The starting design is a 94-residue minibinder that sits against its target, a transcription activator GCR1-like domain-containing protein from leotiomyceta, mainly through its first and fourth helices.

Target sequence: MAANILSQYSGFQHDPNAPILEEFQRLAALRGWKAGSKRYKTTLRTCLQAESRELFRSDGRLDALQQLCRDVGVHPTPETITSCRKALQNVNVNIIDLIDSRRCGSAVETFRTRVALRNYSKMQGKIYPKQWAKSDDAIRNLLIRMW

Starting binder: NKHLNKEQGEELLERLRERIENSGEKVDIERLLEKIRELNERGVGAVEFHKEFKKIVKESGVSESLQKRLISVLMAFLYKYLVLPAEVLAALAQ

Backbone model:
Amino acid sequence: MAANILSQYSGFQHDPNAPILEEFQRLAALRGWKAGSKRYKTTLRTCLQAESRELFRSDGRLDALQQLCRDVGVHPTPETITSCRKALQNVNVNIIDLIDSRRCGSAVETFRTRVALRNYSKMQGKIYPKQWAKSDDAIRNLLIRMW
Amino acid sequence: NKHLNKEQGEELLERLRERIENSGEKVDIERLLEKIRELNERGVGAVEFHKEFKKIVKESGVSESLQKRLISVLMAFLYKYLVLPAEVLAALAQ
Repeated sequence: MAANILSQYSGFQHDPNAPILEEFQRLAALRGWKAGSKRYKTTLRTCLQAESRELFRSDGRLDALQQLCRDVGVHPTPETITSCRKALQNVNVNIIDLIDSRRCGSAVETFRTRVALRNYSKMQGKIYPKQWAKSDDAIRNLLIRMW
Repeated sequence: NKHLNKEQGEELLERLRERIENSGEKVDIERLLEKIRELNERGVGAVEFHKEFKKIVKESGVSESLQKRLISVLMAFLYKYLVLPAEVLAALAQ
């Protein structure tokens, strides 16, 4: 229900089912924001934080953790918050891909090692800097692999 | 770990189908996926797979945006399933 920040820009036809970075880059091009500028970085940060809100929801909600486990292929789905957190500690997944999985309904790929995840993330330009995450949940820190 | 095995290749094809169907673009999905299946059956290494994959998706007529999304799926699979030495990683960055 939360309005996507990208849909609030007049003259920009946001596709809510397209990959988030592709949509942001289309917006930035339309508005003339240069990559690396303060406006670009600040707007990108706000956009990604809004899209990731459900992933970082606080209060240790069992249903949210169980859904995250299902999203990343943890089977069977653990039945407690503690077991969900433990299972997720060993998952290497790109957070922007998780955002896009929620947007498009597509399966997300996981990686066996942090090195594989880091290499993939750099090569695809899918970096979520950890300083942009608002940490109110230990799981958020486990899922953010920013290099 | 030089190339995707048959099972991994079929998994790749299903993820590609999902992306194409979600895009709504009109393309002969079965022909495109068959070309990629045939490529995988040749057992070529990651660099050649990447090069030929890009050619196949470009020639299919899908938009440049969809091409990038499909290539991203391939890259995820290569990093997921293969052990890629530094020279291969450098070549894929090109």

Binder helix 1 follows the target loop around Ser106 and Glu109. Helix 4 reaches from the target's Glu22 to a patch formed by Phe111, Asn119, Tyr120 and Met123. Every structure and binding outcome here comes from computation, with nothing measured. All edits are to the binder, and each variant is built on and compared with the current lead, the best design so far.

## Variant 1: positions 22 and 80

With Asn22Asp and Lys80Asn, predicted affinity decreases. Asn22 had hydrogen-bonded to the target's Ser106 and Cys104 backbone, while Lys80 formed a salt bridge with Glu109. Neutral asparagine cannot keep that charge pairing, but the variant has no reliable placement, and either edit could be responsible.

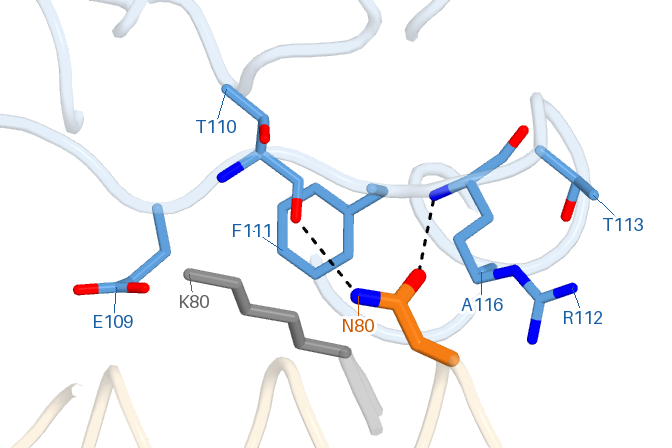
Lys80Asn near target Glu109 and Phe111, with the old side chain gray, the new one orange and target residues blue. These views use one predicted model apiece and draw its polar contacts as dashes; the text counts only contacts that most of the models share.

## Variant 2: position 89

Leu89Pro, in helix 5, is predicted to improve binding greatly. Leucine grazed the target's Asn119 and Met123; proline grazes only Met123, and binder Ser65 loses its hydrogen bond to target Glu22. These contacts don't explain the gain. This variant becomes the current lead.

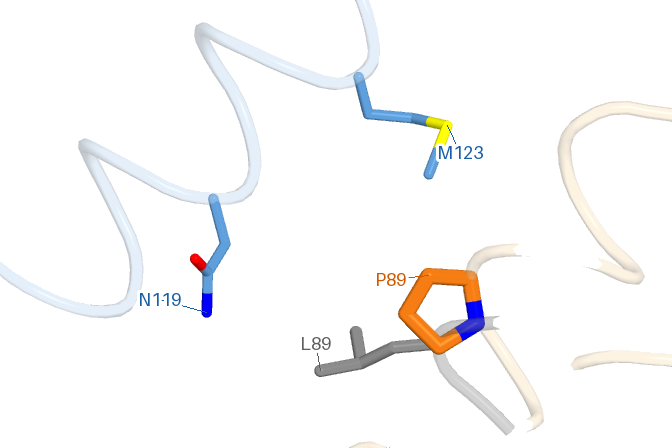
Leu89Pro beside target Asn119 and Met123.

## Variant 3: positions 76 and 79

Ala76Arg with Tyr79Leu comes out far behind in the prediction. Ala76 nestled against the target's Glu109 and Tyr120, and Tyr79 against Phe111, Asn119, Tyr120 and Met123. The new arrangement is uncertain: arginine may be too bulky, or leucine may cover the patch less well than a ring.

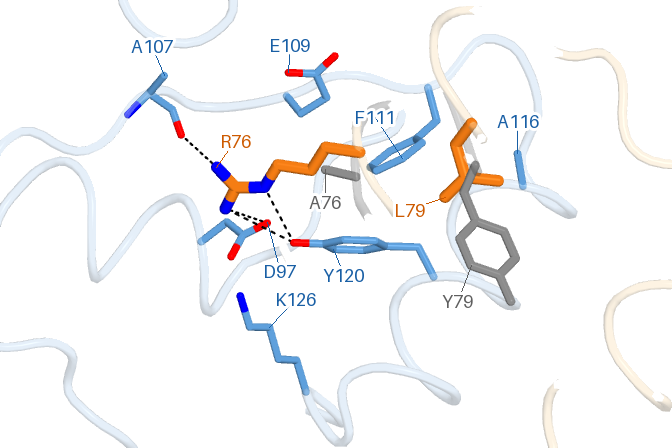
Ala76Arg and Tyr79Leu among target Glu109, Phe111 and Tyr120.

## Variant 4: positions 19 and 93

Predicted affinity decreases sharply with Arg19Gln and Ala93Lys. Arg19 lay against target Ser106 and hydrogen-bonded to the Ala107 backbone, which the shorter glutamine may not reach. Ala93 only brushed target Met123. With no dependable model of this complex, the cause stays open.

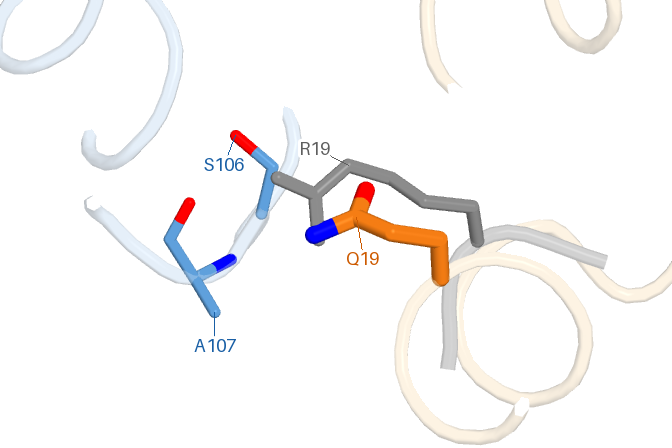
Arg19Gln beside target Ser106 and Ala107.

## Variant 5: position 22

Asn22Arg is predicted to impair binding. In the current lead, Asn22 lightly touches the target's Cys104, Gly105 and Ser106, whereas arginine rests against Cys104. Firmer contact there brings no benefit, perhaps because a long, charged side chain suits this loop edge poorly.

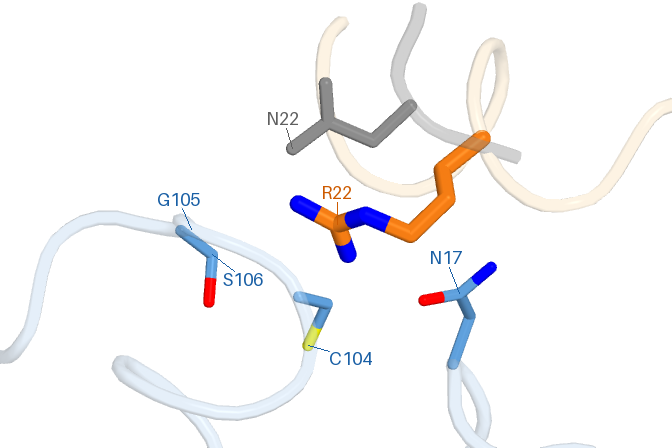
Asn22Arg near target Cys104, Gly105 and Ser106.

## Variant 6: position 79

Tyr79Arg falls far behind in the prediction. Tyrosine's ring lay among the target's Phe111, Asn119, Tyr120 and Met123, and without it the binder finds no convincing position. This single edit suggests that the largely nonpolar patch accepts a flexible, charged side chain poorly.

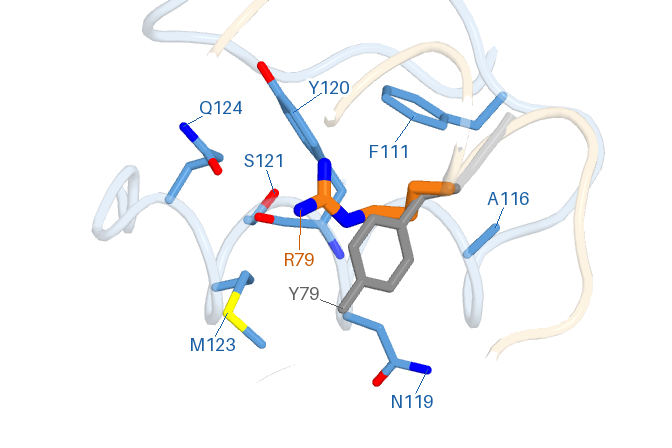
Tyr79Arg, laid onto the earlier design's pose, near target Phe111, Asn119, Tyr120 and Met123.

## Variant 7: positions 76 and 77

Together, Ala76Thr and Phe77Met are predicted to impair binding severely. Both original residues pressed against target Glu109, with Ala76 also meeting Tyr120. Branched threonine could crowd that space, and methionine lacks phenylalanine's flat face, but the placement is too uncertain to tell which matters.

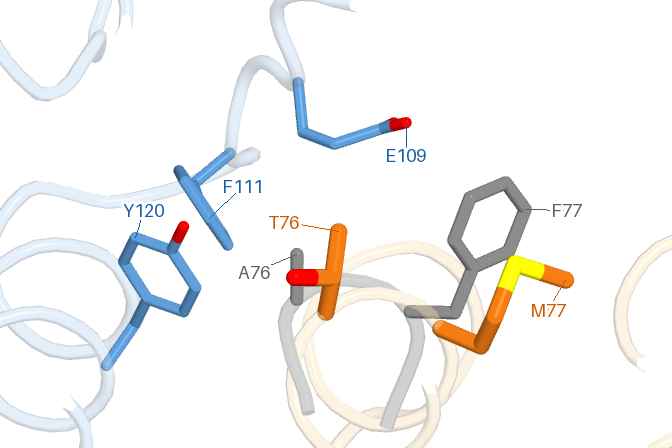
Ala76Thr and Phe77Met near target Glu109, Phe111 and Tyr120.

## Variant 8: positions 15 and 77

For Arg15Ala plus Phe77Leu, predicted affinity decreases steeply. Arg15 lay along the target's Ala107 and Glu109 and formed a salt bridge with the latter, which Phe77 also touched. No trustworthy pose emerges. Altering two partners of Glu109 at once plausibly loosens the hold on this loop.

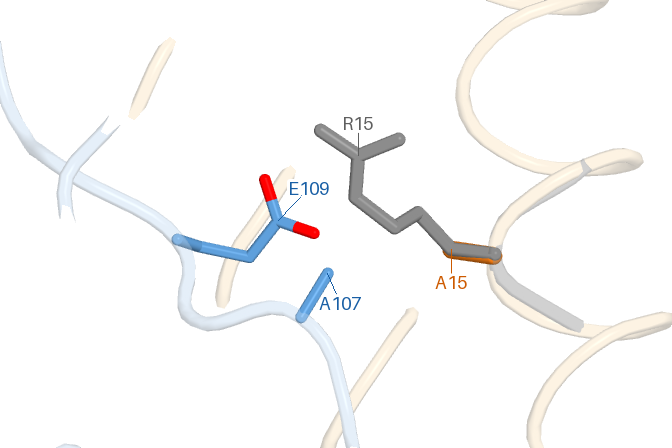
Arg15Ala, laid onto the earlier design's pose, beside target Ala107 and Glu109.

## Variant 9: positions 65 and 72

The pair Ser65Glu and Ser72Asn comes out far behind in the prediction. Asn72 keeps serine's hydrogen bonds to target Gln124 and Lys126 and adds one to Tyr120. Glu65, like serine, just skims target Glu22, but brings a like charge. Binder Ala76 gains contact with Phe111, while Arg69 stops packing against Glu22. Repulsion at 65 or crowding at 72 might outweigh the additions.

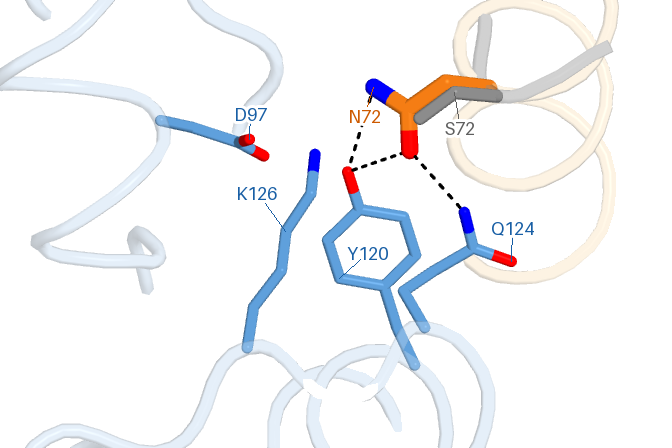
Ser72Asn near target Tyr120, Gln124 and Lys126.

## Variant 10: positions 79 and 89

With Tyr79Phe and Pro89Leu, predicted affinity increases. Phe79 keeps all of tyrosine's target partners: Phe111, Asn119, Tyr120 and Met123. The restored Leu89 grazes Asn119 and Met123, and binder Leu92 now settles against Met123. Dropping the hydroxyl may make the ring easier to bury, though this comparison includes both edits. Both carry forward into the new current lead.

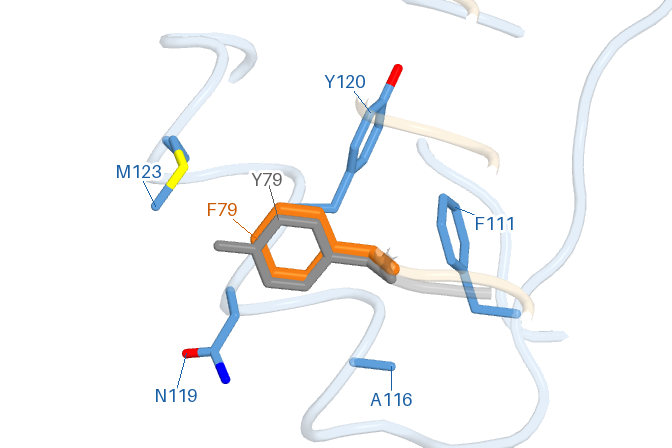
Tyr79Phe among target Phe111, Asn119, Tyr120 and Met123.

## Variant 11: position 80

Lys80Arg is predicted to impair binding substantially. Arginine keeps the salt bridge to target Glu109 and gains hydrogen bonds to Thr110 and Arg112, both involving backbone atoms, but loses lysine's packing against Phe111. More hydrogen bonds appear elsewhere, too. The lost packing may matter, although the contacts hardly account for so large a drop.

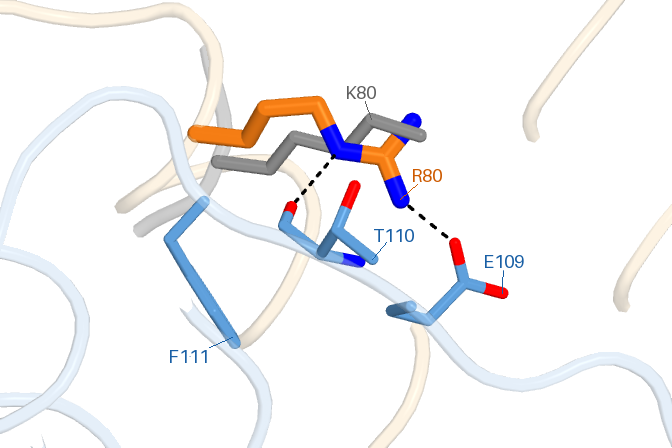
Lys80Arg beside target Glu109, Thr110 and Phe111.

## Variant 12: position 2

Lys2Glu leaves predicted affinity essentially unchanged. Neither side chain at this loop position makes lasting contact with the target, which probably explains why reversing the charge matters little. Packing on target Glu109 shifts from binder Arg15 to Lys80. The edit is not kept.

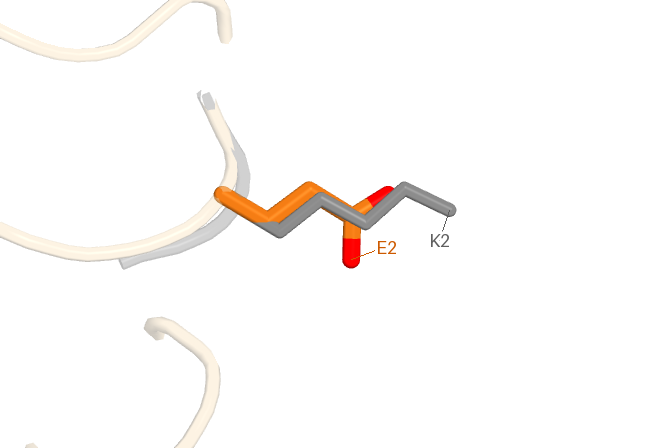
Lys2Glu, with no target residue close enough to draw.

## Variant 13: positions 79 and 93

Combining Phe79Met with Ala93Trp puts the design far behind in the prediction. Methionine retains the target's Phe111, Tyr120 and Met123 but loses Asn119. Tryptophan lies against Lys122 and Met123, where alanine only brushed Met123. Despite further contacts from binder Ser72 and Ala76, losing the ring at 79 or adding bulk at 93 may spoil the fit.

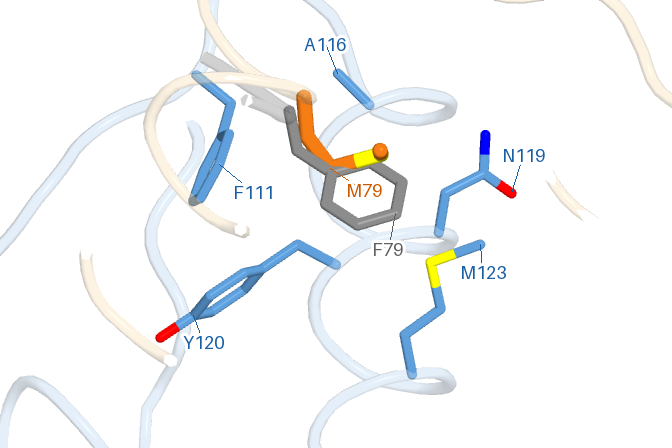
Phe79Met among target Phe111, Asn119, Tyr120 and Met123.

## Variant 14: positions 81 and 93

Predicted affinity decreases greatly with Tyr81Arg and Ala93Phe. Tyr81 had only glancing contact with target Arg112, as did Ala93 with Met123. Arginine could introduce repulsion, and phenylalanine could crowd the edge, but the complex is too poorly defined to confirm either.

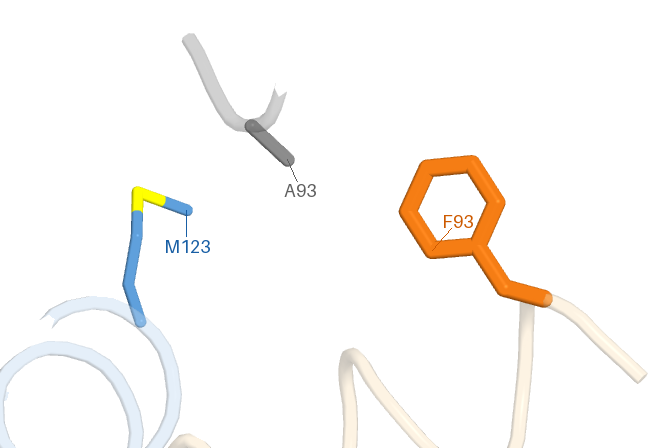
Ala93Phe, laid onto the earlier design's pose, beside target Met123.

## Variant 15: positions 13 and 88

Leu13Val with Val88Ile finishes about level in the prediction. These conservative swaps, in helices 1 and 5, make no persistent target contact before or after. Binder Arg15 and Arg19 lose packing against Glu109 and Ser106, respectively, at no evident cost. The current lead stays.

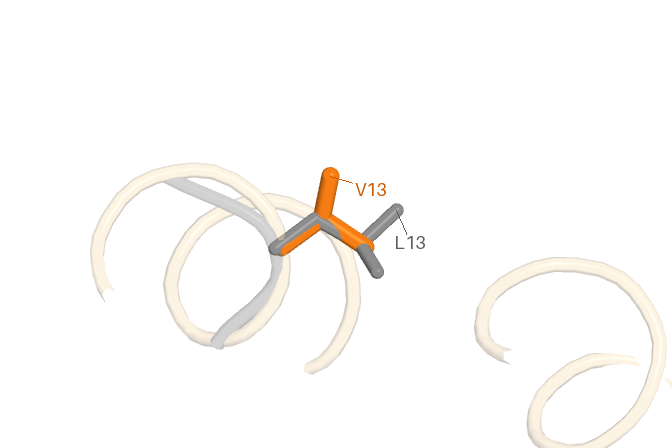
Leu13Val, with no target residue near enough to show.

## Variant 16: positions 69 and 93

Arg69Leu and Ala93Asp are predicted to impair binding heavily. Arg69 lay against the target's Pro19 and Glu22, forming a salt bridge with Glu22; leucine keeps only Pro19. Asp93, like alanine, merely skims Met123, and binder Arg19 gains a hydrogen bond to Ser106. The lost salt bridge is a plausible cause, though the new charge beside Met123 could contribute.

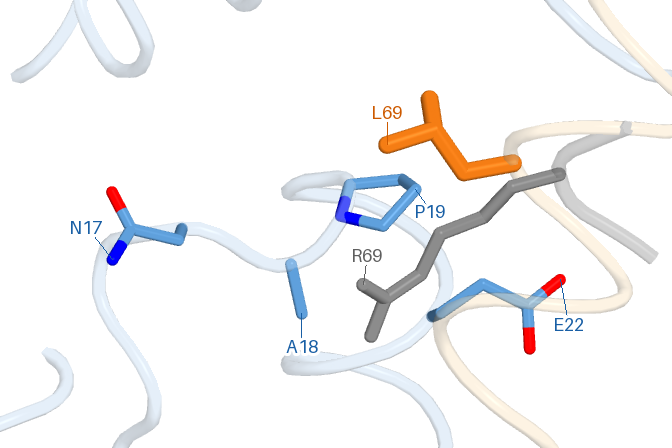
Arg69Leu near target Pro19 and Glu22.

## What this target wants

The best design overall is variant 10: NKHLNKEQGEELLERLRERIENSGEKVDIERLLEKIRELNERGVGAVEFHKEFKKIVKESGVSESLQKRLISVLMAFLFKYLVLPAEVLAALAQ

Its modelled interface is confident, and it comes out far ahead of the start in the prediction. Because Leu89 was restored, Tyr79Phe is the only difference between them, which isolates its benefit.

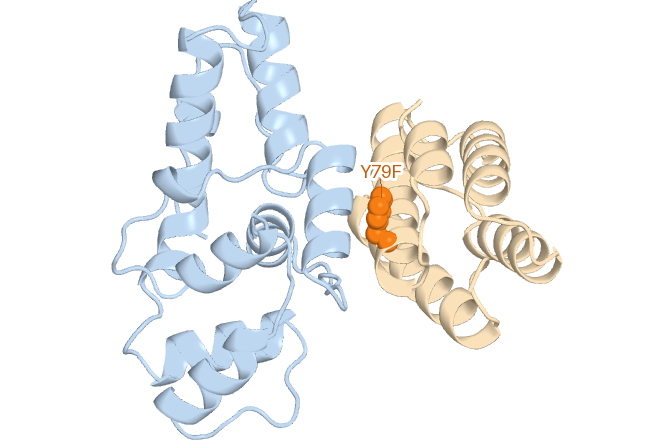
The whole final complex, with the target pale blue, the binder pale orange and the Tyr79Phe side chain as orange spheres.

The predictions favor a nonpolar aromatic ring at binder position 79, against the target's Phe111, Asn119, Tyr120 and Met123, with Met75 and Leu92 also covering Met123. At 80 they prefer lysine to arginine, pairing with Glu109 while touching Phe111.

On less direct evidence, from paired edits, they favor keeping Arg15 opposite target Glu109, Arg69 opposite Glu22 and Arg19 along the Ala107 backbone. The same goes for small Ala76, aromatic Phe77, and compact Ser72 hydrogen-bonding to Gln124 and Lys126.

They argue against arginine at binder positions 22 and 79, and tentatively against bulky or charged residues at 93, which was never changed alone. Extra hydrogen bonds are no guarantee: several variants gained them while their predicted affinity fell.